The target, an HMA domain-containing protein from an unclassified Imperialibacter (possibly one domain of the full protein): MNSTVTNEVLVFKTNIRYKKDVSKIMPLLESDNRVMEWNVDQMDVDNVLRIASGGLHPTEVITMIQTAGYFCEELPD

The starting binder, a 118-residue nanobody: QVQLVESGGGLVQPGGSLRLSCVDSRSISRFSIANWYRQAPGKERELVAALGRDGSTNYADSVKGRFTISRDNAKNTVYLQMRDLKPEDTAVYYCNLESLFNPDGSPWGQGTQVTVSS

Backbone model:
Amino acid sequence: MNSTVTNEVLVFKTNIRYKKDVSKIMPLLESDNRVMEWNVDQMDVDNVLRIASGGLHPTEVITMIQTAGYFCEELPD
Amino acid sequence: QVQLVESGGGLVQPGGSLRLSCVDSRSISRFSIANWYRQAPGKERELVAALGRDGSTNYADSVKGRFTISRDNAKNTVYLQMRDLKPEDTAVYYCNLESLFNPDGSPWGQGTQVTVSS
């Protein structure tokens, strides 16, 4: 069987608002090998966090972000 | 949406140097693929340099050894350092990000004009 992993885009509403907040989240996301790409839209009122990943479940992201001290709620789509 | 702004172009003599900048004003990302393209009047747009997510680089044969692509994620900026410029490098230069969030690619910006003439 082909071992190719299909990328899945996960989208979250957060309160990751300032550069210092991103600095706290960045090592968590970059240390997880399943995270292929991510960004935070700081111009968006919901501070949307987007993650492209292989095999990462939304609840894992929510736990990761909440443990770092930030609000995180999955957005549909 | 991505909003890219290119800058750093200008008029320069042959043999000169310029550093182009491309800024994504909207977000922070360490995993985007970055590209520089150029288009001279009456010619097709061509890829000049590419920087992969893993830091690998690729260059058009015509610019190898003279141009260097790099990225500063803390400043959310992509650079194209151009050295030993030649008249054939005259073009409008455009940056472009390839992203897993944007499979159709980012829209083209206004570009920055580079003119190499005596």

The site centred on a target strand running from Met36 to Asp41. Val9, Arg50, Ile51 and Ala52 lay in strands on one side, and a helical stretch including Val22, Met26 and Glu30 lay on the other. The nanobody met this acidic surface with all three CDR loops. Residues are numbered sequentially along each chain, not by an antibody scheme.

All structures and outcomes here were computed, and none was measured in an assay. Each mutant carried one swap and was compared with the template, meaning the best design up to that point.

## Position 101, serine

With the swap of phenylalanine 101 to serine in CDR3, the nanobody was predicted to be an inferior binder. Phe101 had lain against the target's Val9, Glu37, Trp38, Asn39, Arg50, Ile51 and Ala52, whereas the mutant could not be placed with confidence. A small polar side chain probably could not cover this partly hydrophobic patch. The starting design remained the template.

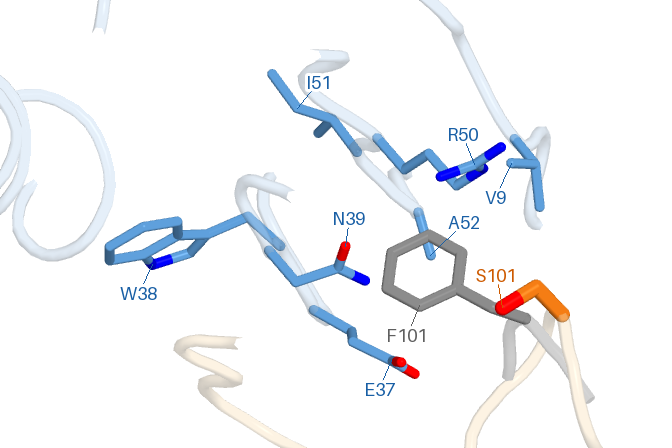
Phenylalanine 101 to serine near the target's Val9, Arg50, Ile51 and Ala52, with the old side chain gray, the new one orange and target residues blue. Each close-up shows one of several predicted models, with close polar atoms joined by dashes; the text counts only contacts that most of the models share.

## Position 30, glycine

Swapping arginine 30 to glycine in CDR1 improved predicted binding. The salt bridge from Arg30 to the target's Glu30 disappeared, and Gly30 instead formed a main-chain hydrogen bond with the backbone of target Trp38. The binder's Ile28 also settled against Trp38, while its Arg26 gained a backbone bond to Gln42 and contact with Met43. Glycine's flexibility may have let the loop lie along the target strand, outweighing the lost charge pair. This mutant became the template.

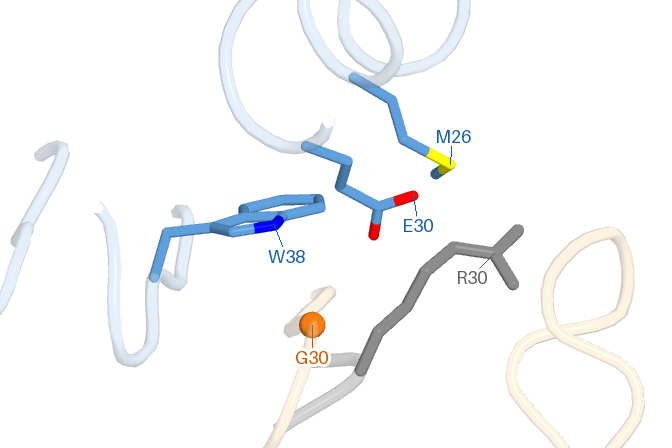
Arginine 30 to glycine, with the target's Met26, Glu30 and Trp38.

## Position 26, lysine

The predicted affinity of the arginine 26 to lysine mutant came out even with the template's. Lysine kept this CDR1 position's backbone bond to target Gln42 and its contact with Met43, but lost the salt bridge to Asp41. The binder's Ser27 gained a hydrogen bond to Asn39. The salt bridge therefore seemed dispensable, at least with a positive side chain still present. Arginine was retained.

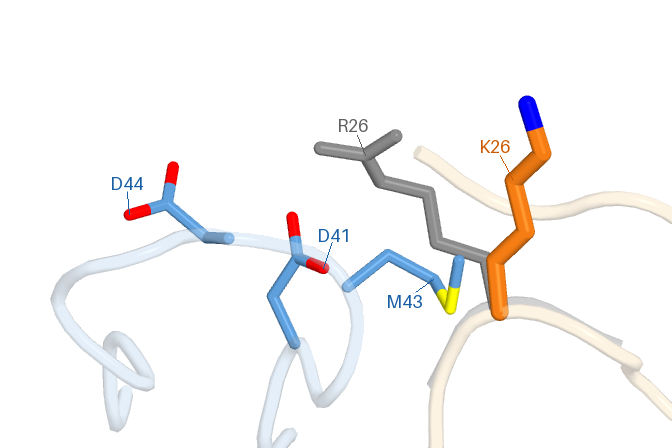
Arginine 26 to lysine, with the target's Asp41, Met43 and Asp44.

## Position 53, glutamate

With arginine 53 to glutamate installed in CDR2, the nanobody was predicted to be a far poorer binder. Arg53 had formed a salt bridge with the target's Glu37, and the mutant had no reliable bound arrangement. The likely cause was that the swap both removed an attraction and set one carboxylate against another. It was discarded.

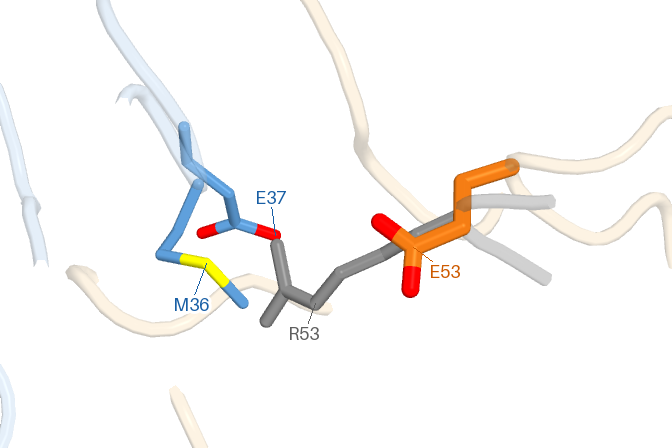
Arginine 53 to glutamate, with the target's Met36 and Glu37.

## Position 29, proline

Predicted engagement fell when CDR1 took the swap of serine 29 to proline. Ser29 had rested against the target's Asn39, and no dependable complex emerged for the mutant. Proline lacks a hydroxyl and restricts the main chain, either of which could have disturbed a loop running so close to the target strand. Serine stayed.

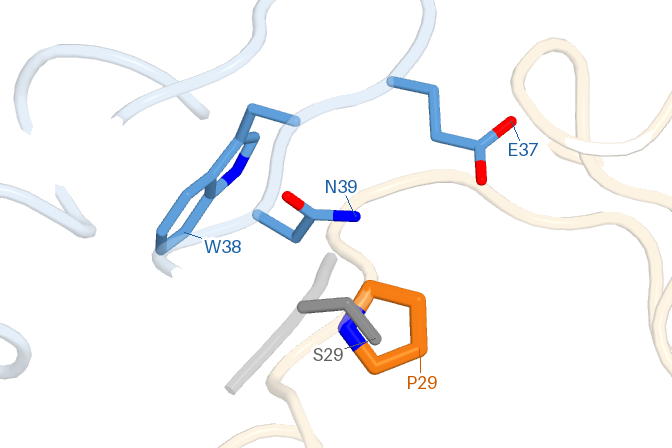
Serine 29 to proline, with the target's Glu37, Trp38 and Asn39.

## Position 100, arginine

Set against the template, the leucine 100 to arginine mutant came out level in predicted affinity. In CDR3, Leu100 had touched target Glu37 and Ala52 and bonded to Glu37 through its backbone. Arginine kept both Glu37 interactions and traded Ala52 for a hydrogen bond to the Met36 backbone. The added charge formed no salt bridge, and the swap was not carried forward.

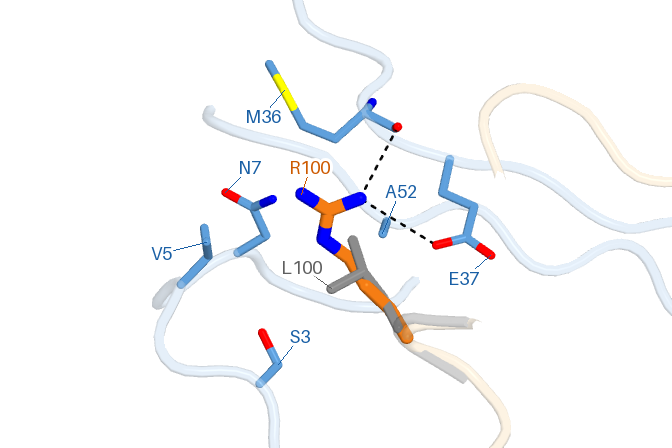
Leucine 100 to arginine, with the target's Asn7, Met36, Glu37 and Ala52.

## Position 29, glycine

Serine 29 to glycine gave a weaker predicted binder. Gly29 only grazed the target's Trp38 and Asn39, and other CDR1 contacts loosened: Ile28 left Trp38, and Phe31 left Glu30 and Met36. New polar contacts from the binder's Ser32 and Arg53 did not make up the difference. Together with the proline result, this suggested that serine helped seat the loop against Asn39. The template was unchanged.

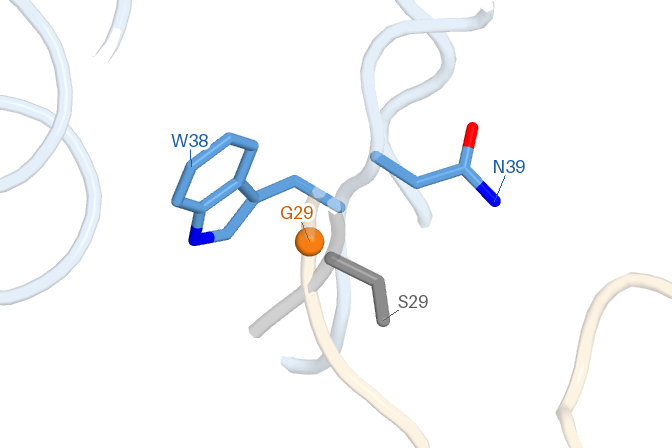
Serine 29 to glycine, with the target's Trp38 and Asn39.

## Position 33, valine

The computed effect of isoleucine 33 to valine was reduced binding. Neither residue at this CDR1 position held a steady contact with the target, so direct interactions did not explain the result. Elsewhere, the binder's Arg26 lost its backbone bond to Gln42 and Phe31 came away from Glu30 and Met36, although Ser32 and Arg53 gained polar contacts. Isoleucine may have supported the loop's shape from within, and it was kept.

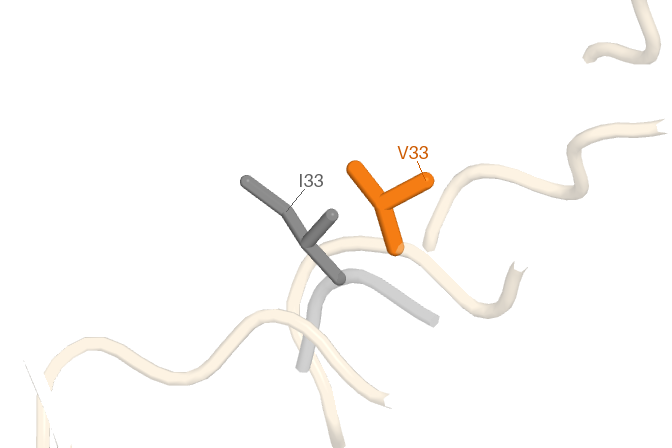
Isoleucine 33 to valine, with no target residue near enough to draw.

## Position 101, valine

The predicted affinity of the phenylalanine 101 to valine mutant matched the template's. Valine no longer reached the target's Trp38 or Asn39, but still covered Val9, Arg50, Ile51 and Ala52, and its backbone bonded to Glu37. The binder's Ser27 and Ser29 both formed hydrogen bonds to Asn39. Given the earlier serine result, the patch appeared to need a hydrophobic side chain, though not necessarily a ring. Phe101 stayed in the template.

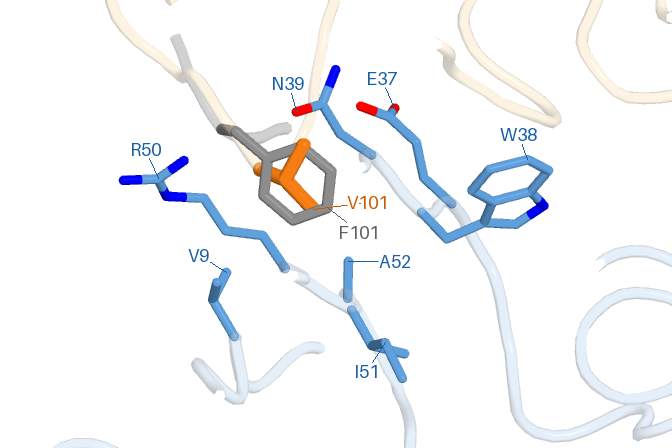
Phenylalanine 101 to valine, with the target's Val9, Arg50, Ile51 and Ala52.

## Position 100, phenylalanine

With leucine 100 to phenylalanine installed, the nanobody was predicted to be an equivalent binder. The ring kept leucine's contacts with target Glu37 and Ala52 and added Met36. Leucine, arginine and phenylalanine all made the same backbone bond to Glu37, which suggested that the main chain mattered more here than the choice among large side chains. Leucine was retained.

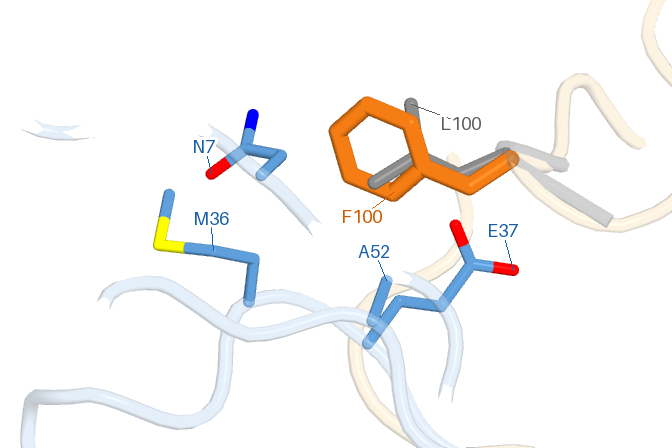
Leucine 100 to phenylalanine, with the target's Asn7, Met36, Glu37 and Ala52.

## Position 31, histidine

Swapping phenylalanine 31 to histidine in CDR1 left predicted engagement about the same. Both rings lay against the target's Glu30, Met36 and Glu37. Histidine's nitrogens found no new partner, so it seemed to act simply as another flat side chain. The swap was not adopted.

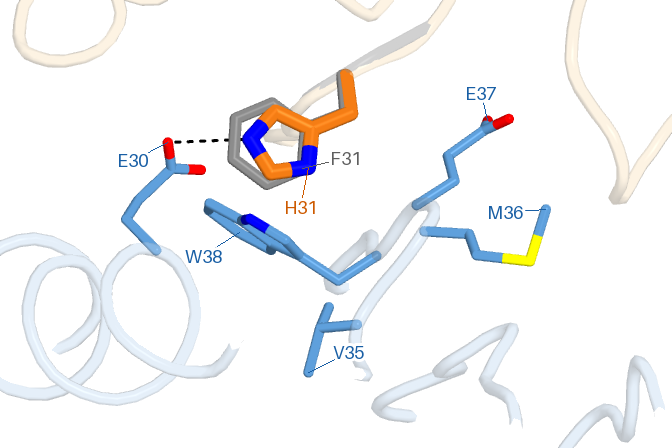
Phenylalanine 31 to histidine, with the target's Glu30, Met36 and Glu37.

## Position 101, glycine

The phenylalanine 101 to glycine mutant came out far behind the template in predicted affinity. Its position on the target was uncertain, and it had no side chain left to cover Val9, Ile51 and Ala52. This fitted the serine and valine results in pointing to a need for nonpolar bulk, although extra flexibility in CDR3 may also have contributed. The mutant was dropped.

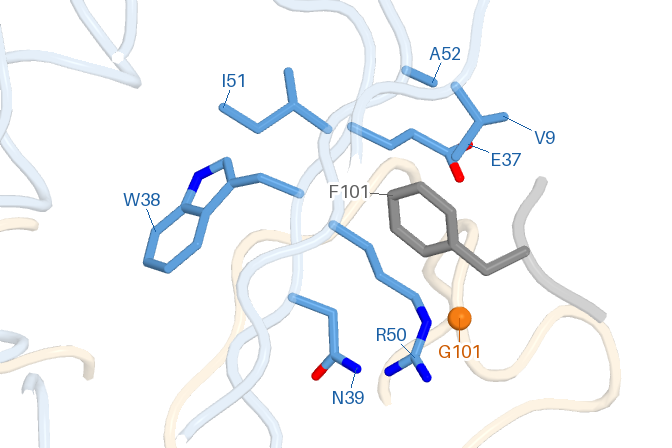
Phenylalanine 101 to glycine, with the target's Val9, Arg50, Ile51 and Ala52.

## Position 32, arginine

Serine 32 to arginine in CDR1 yielded a comparable predicted binder. Ser32 had only brushed the target's Glu37, and arginine lay against it without forming a salt bridge. Glu37 already had a positive partner in the binder's Arg53, which may have left little for a second one to add. Serine remained.

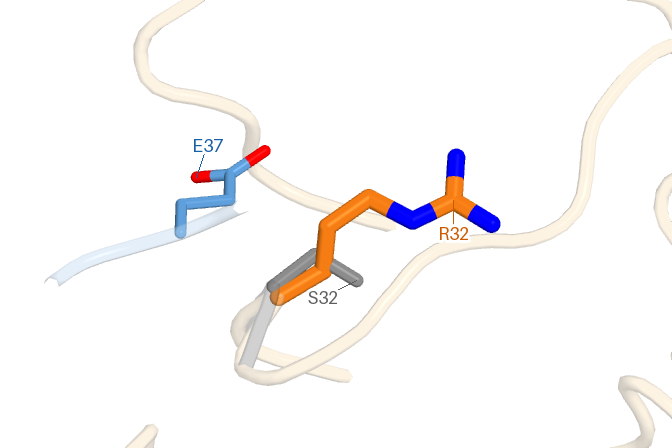
Serine 32 to arginine, with the target's Glu37.

## Position 28, threonine

Predicted engagement rose with the CDR1 swap of isoleucine 28 to threonine. Ile28 had touched the target's Lys19, Val22, Trp38 and Gln42. Threonine gave up Lys19, kept Val22, Trp38 and the backbone bond to Val40, and added a hydrogen bond to Gln42. Its methyl and hydroxyl groups seemed to suit this half-nonpolar, half-polar spot. The binder's Ser27 also bonded to Asn39, but that had happened in other mutants without benefit. This mutant became the template.

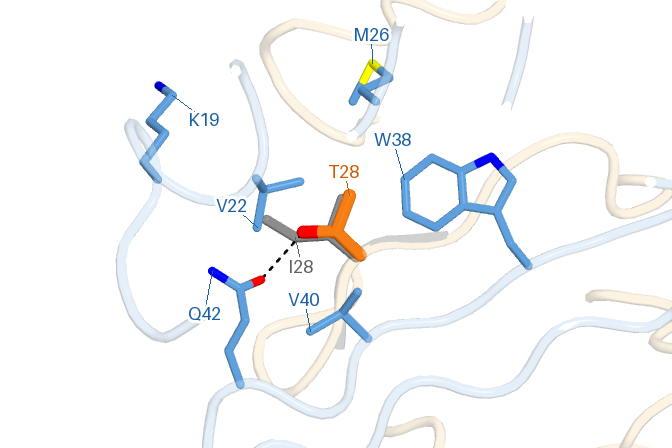
Isoleucine 28 to threonine, with the target's Lys19, Val22, Trp38, Val40 and Gln42.

## Position 31, arginine

The phenylalanine 31 to arginine mutant came out ahead of the template in predicted affinity. Arginine lost the ring's contact with target Glu37 but still lay against Glu30 and Met36. It added a salt bridge to Glu30 and hydrogen bonds to the backbone of the target's Glu30, Asp32 and Val35. Its reach and several donor groups probably let it satisfy acceptors that neither phenylalanine nor histidine had engaged. The swap was carried forward.

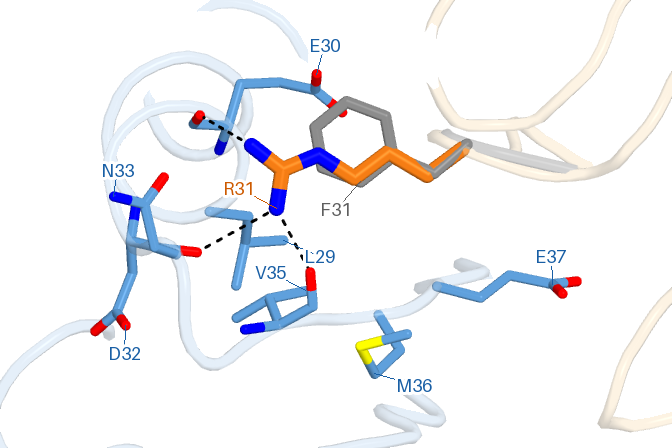
Phenylalanine 31 to arginine, with the target's Glu30, Asp32, Val35 and Met36.

## Position 99, glycine

With serine 99 to glycine installed in CDR3, the nanobody was predicted to be a superior binder. Ser99 had formed a hydrogen bond with the target's Glu37, which glycine hardly touched, so the contacts did not account for the gain. Extra room or backbone freedom beside Leu100 and Phe101 was one possibility. The swap was kept.

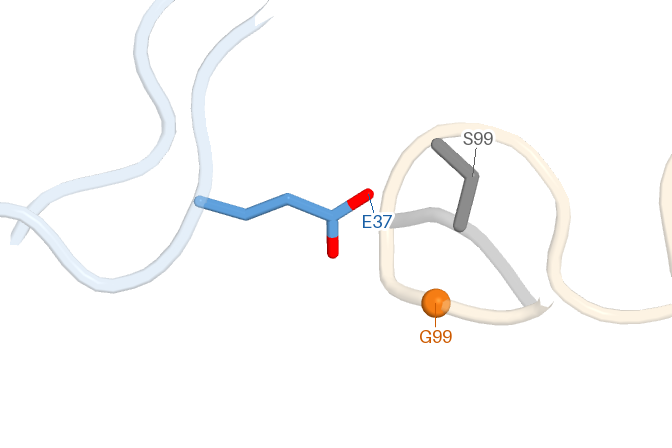
Serine 99 to glycine, with the target's Glu37.

## The resulting design

The best design overall combined arginine 30 to glycine, isoleucine 28 to threonine, phenylalanine 31 to arginine and serine 99 to glycine. It was predicted to bind far better than the starting nanobody, with a confidently modelled interface.

Its sequence: QVQLVESGGGLVQPGGSLRLSCVDSRSTSGRSIANWYRQAPGKERELVAALGRDGSTNYADSVKGRFTISRDNAKNTVYLQMRDLKPEDTAVYYCNLEGLFNPDGSPWGQGTQVTVSS

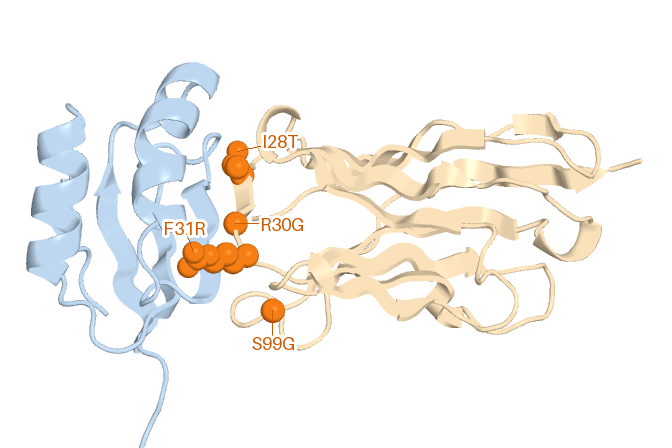
The whole final complex, with the target pale blue, the binder pale orange and side chains that differ from the start as orange spheres.

## What this target wants

The predictions favored a CDR1 lying along the target strand, with backbone bonds from binder positions 26, 28 and 30 to Gln42, Val40 and Trp38. Glycine suited position 30, serine suited position 29 beside Asn39, and threonine at 28 served both the nonpolar contact with Val22 and Trp38 and the polar one with Gln42.

They also favored two well-placed positive charges on the binder: Arg31, facing the target's Glu30 and nearby backbone, and Arg53, paired with Glu37. In CDR3 they called for a hydrophobic side chain at 101, either phenylalanine or valine, over Val9, Ile51 and Ala52, and preferred glycine to serine at 99. Position 100 accepted varied large side chains while its backbone held Glu37. Arginine there or at 32 brought no predicted gain, and lysine could stand in at 26.

The swaps the predictions argued against were, above all, glutamate at 53 and glycine at 101, followed by serine at 101, proline or glycine at 29, and shortening Ile33 to valine.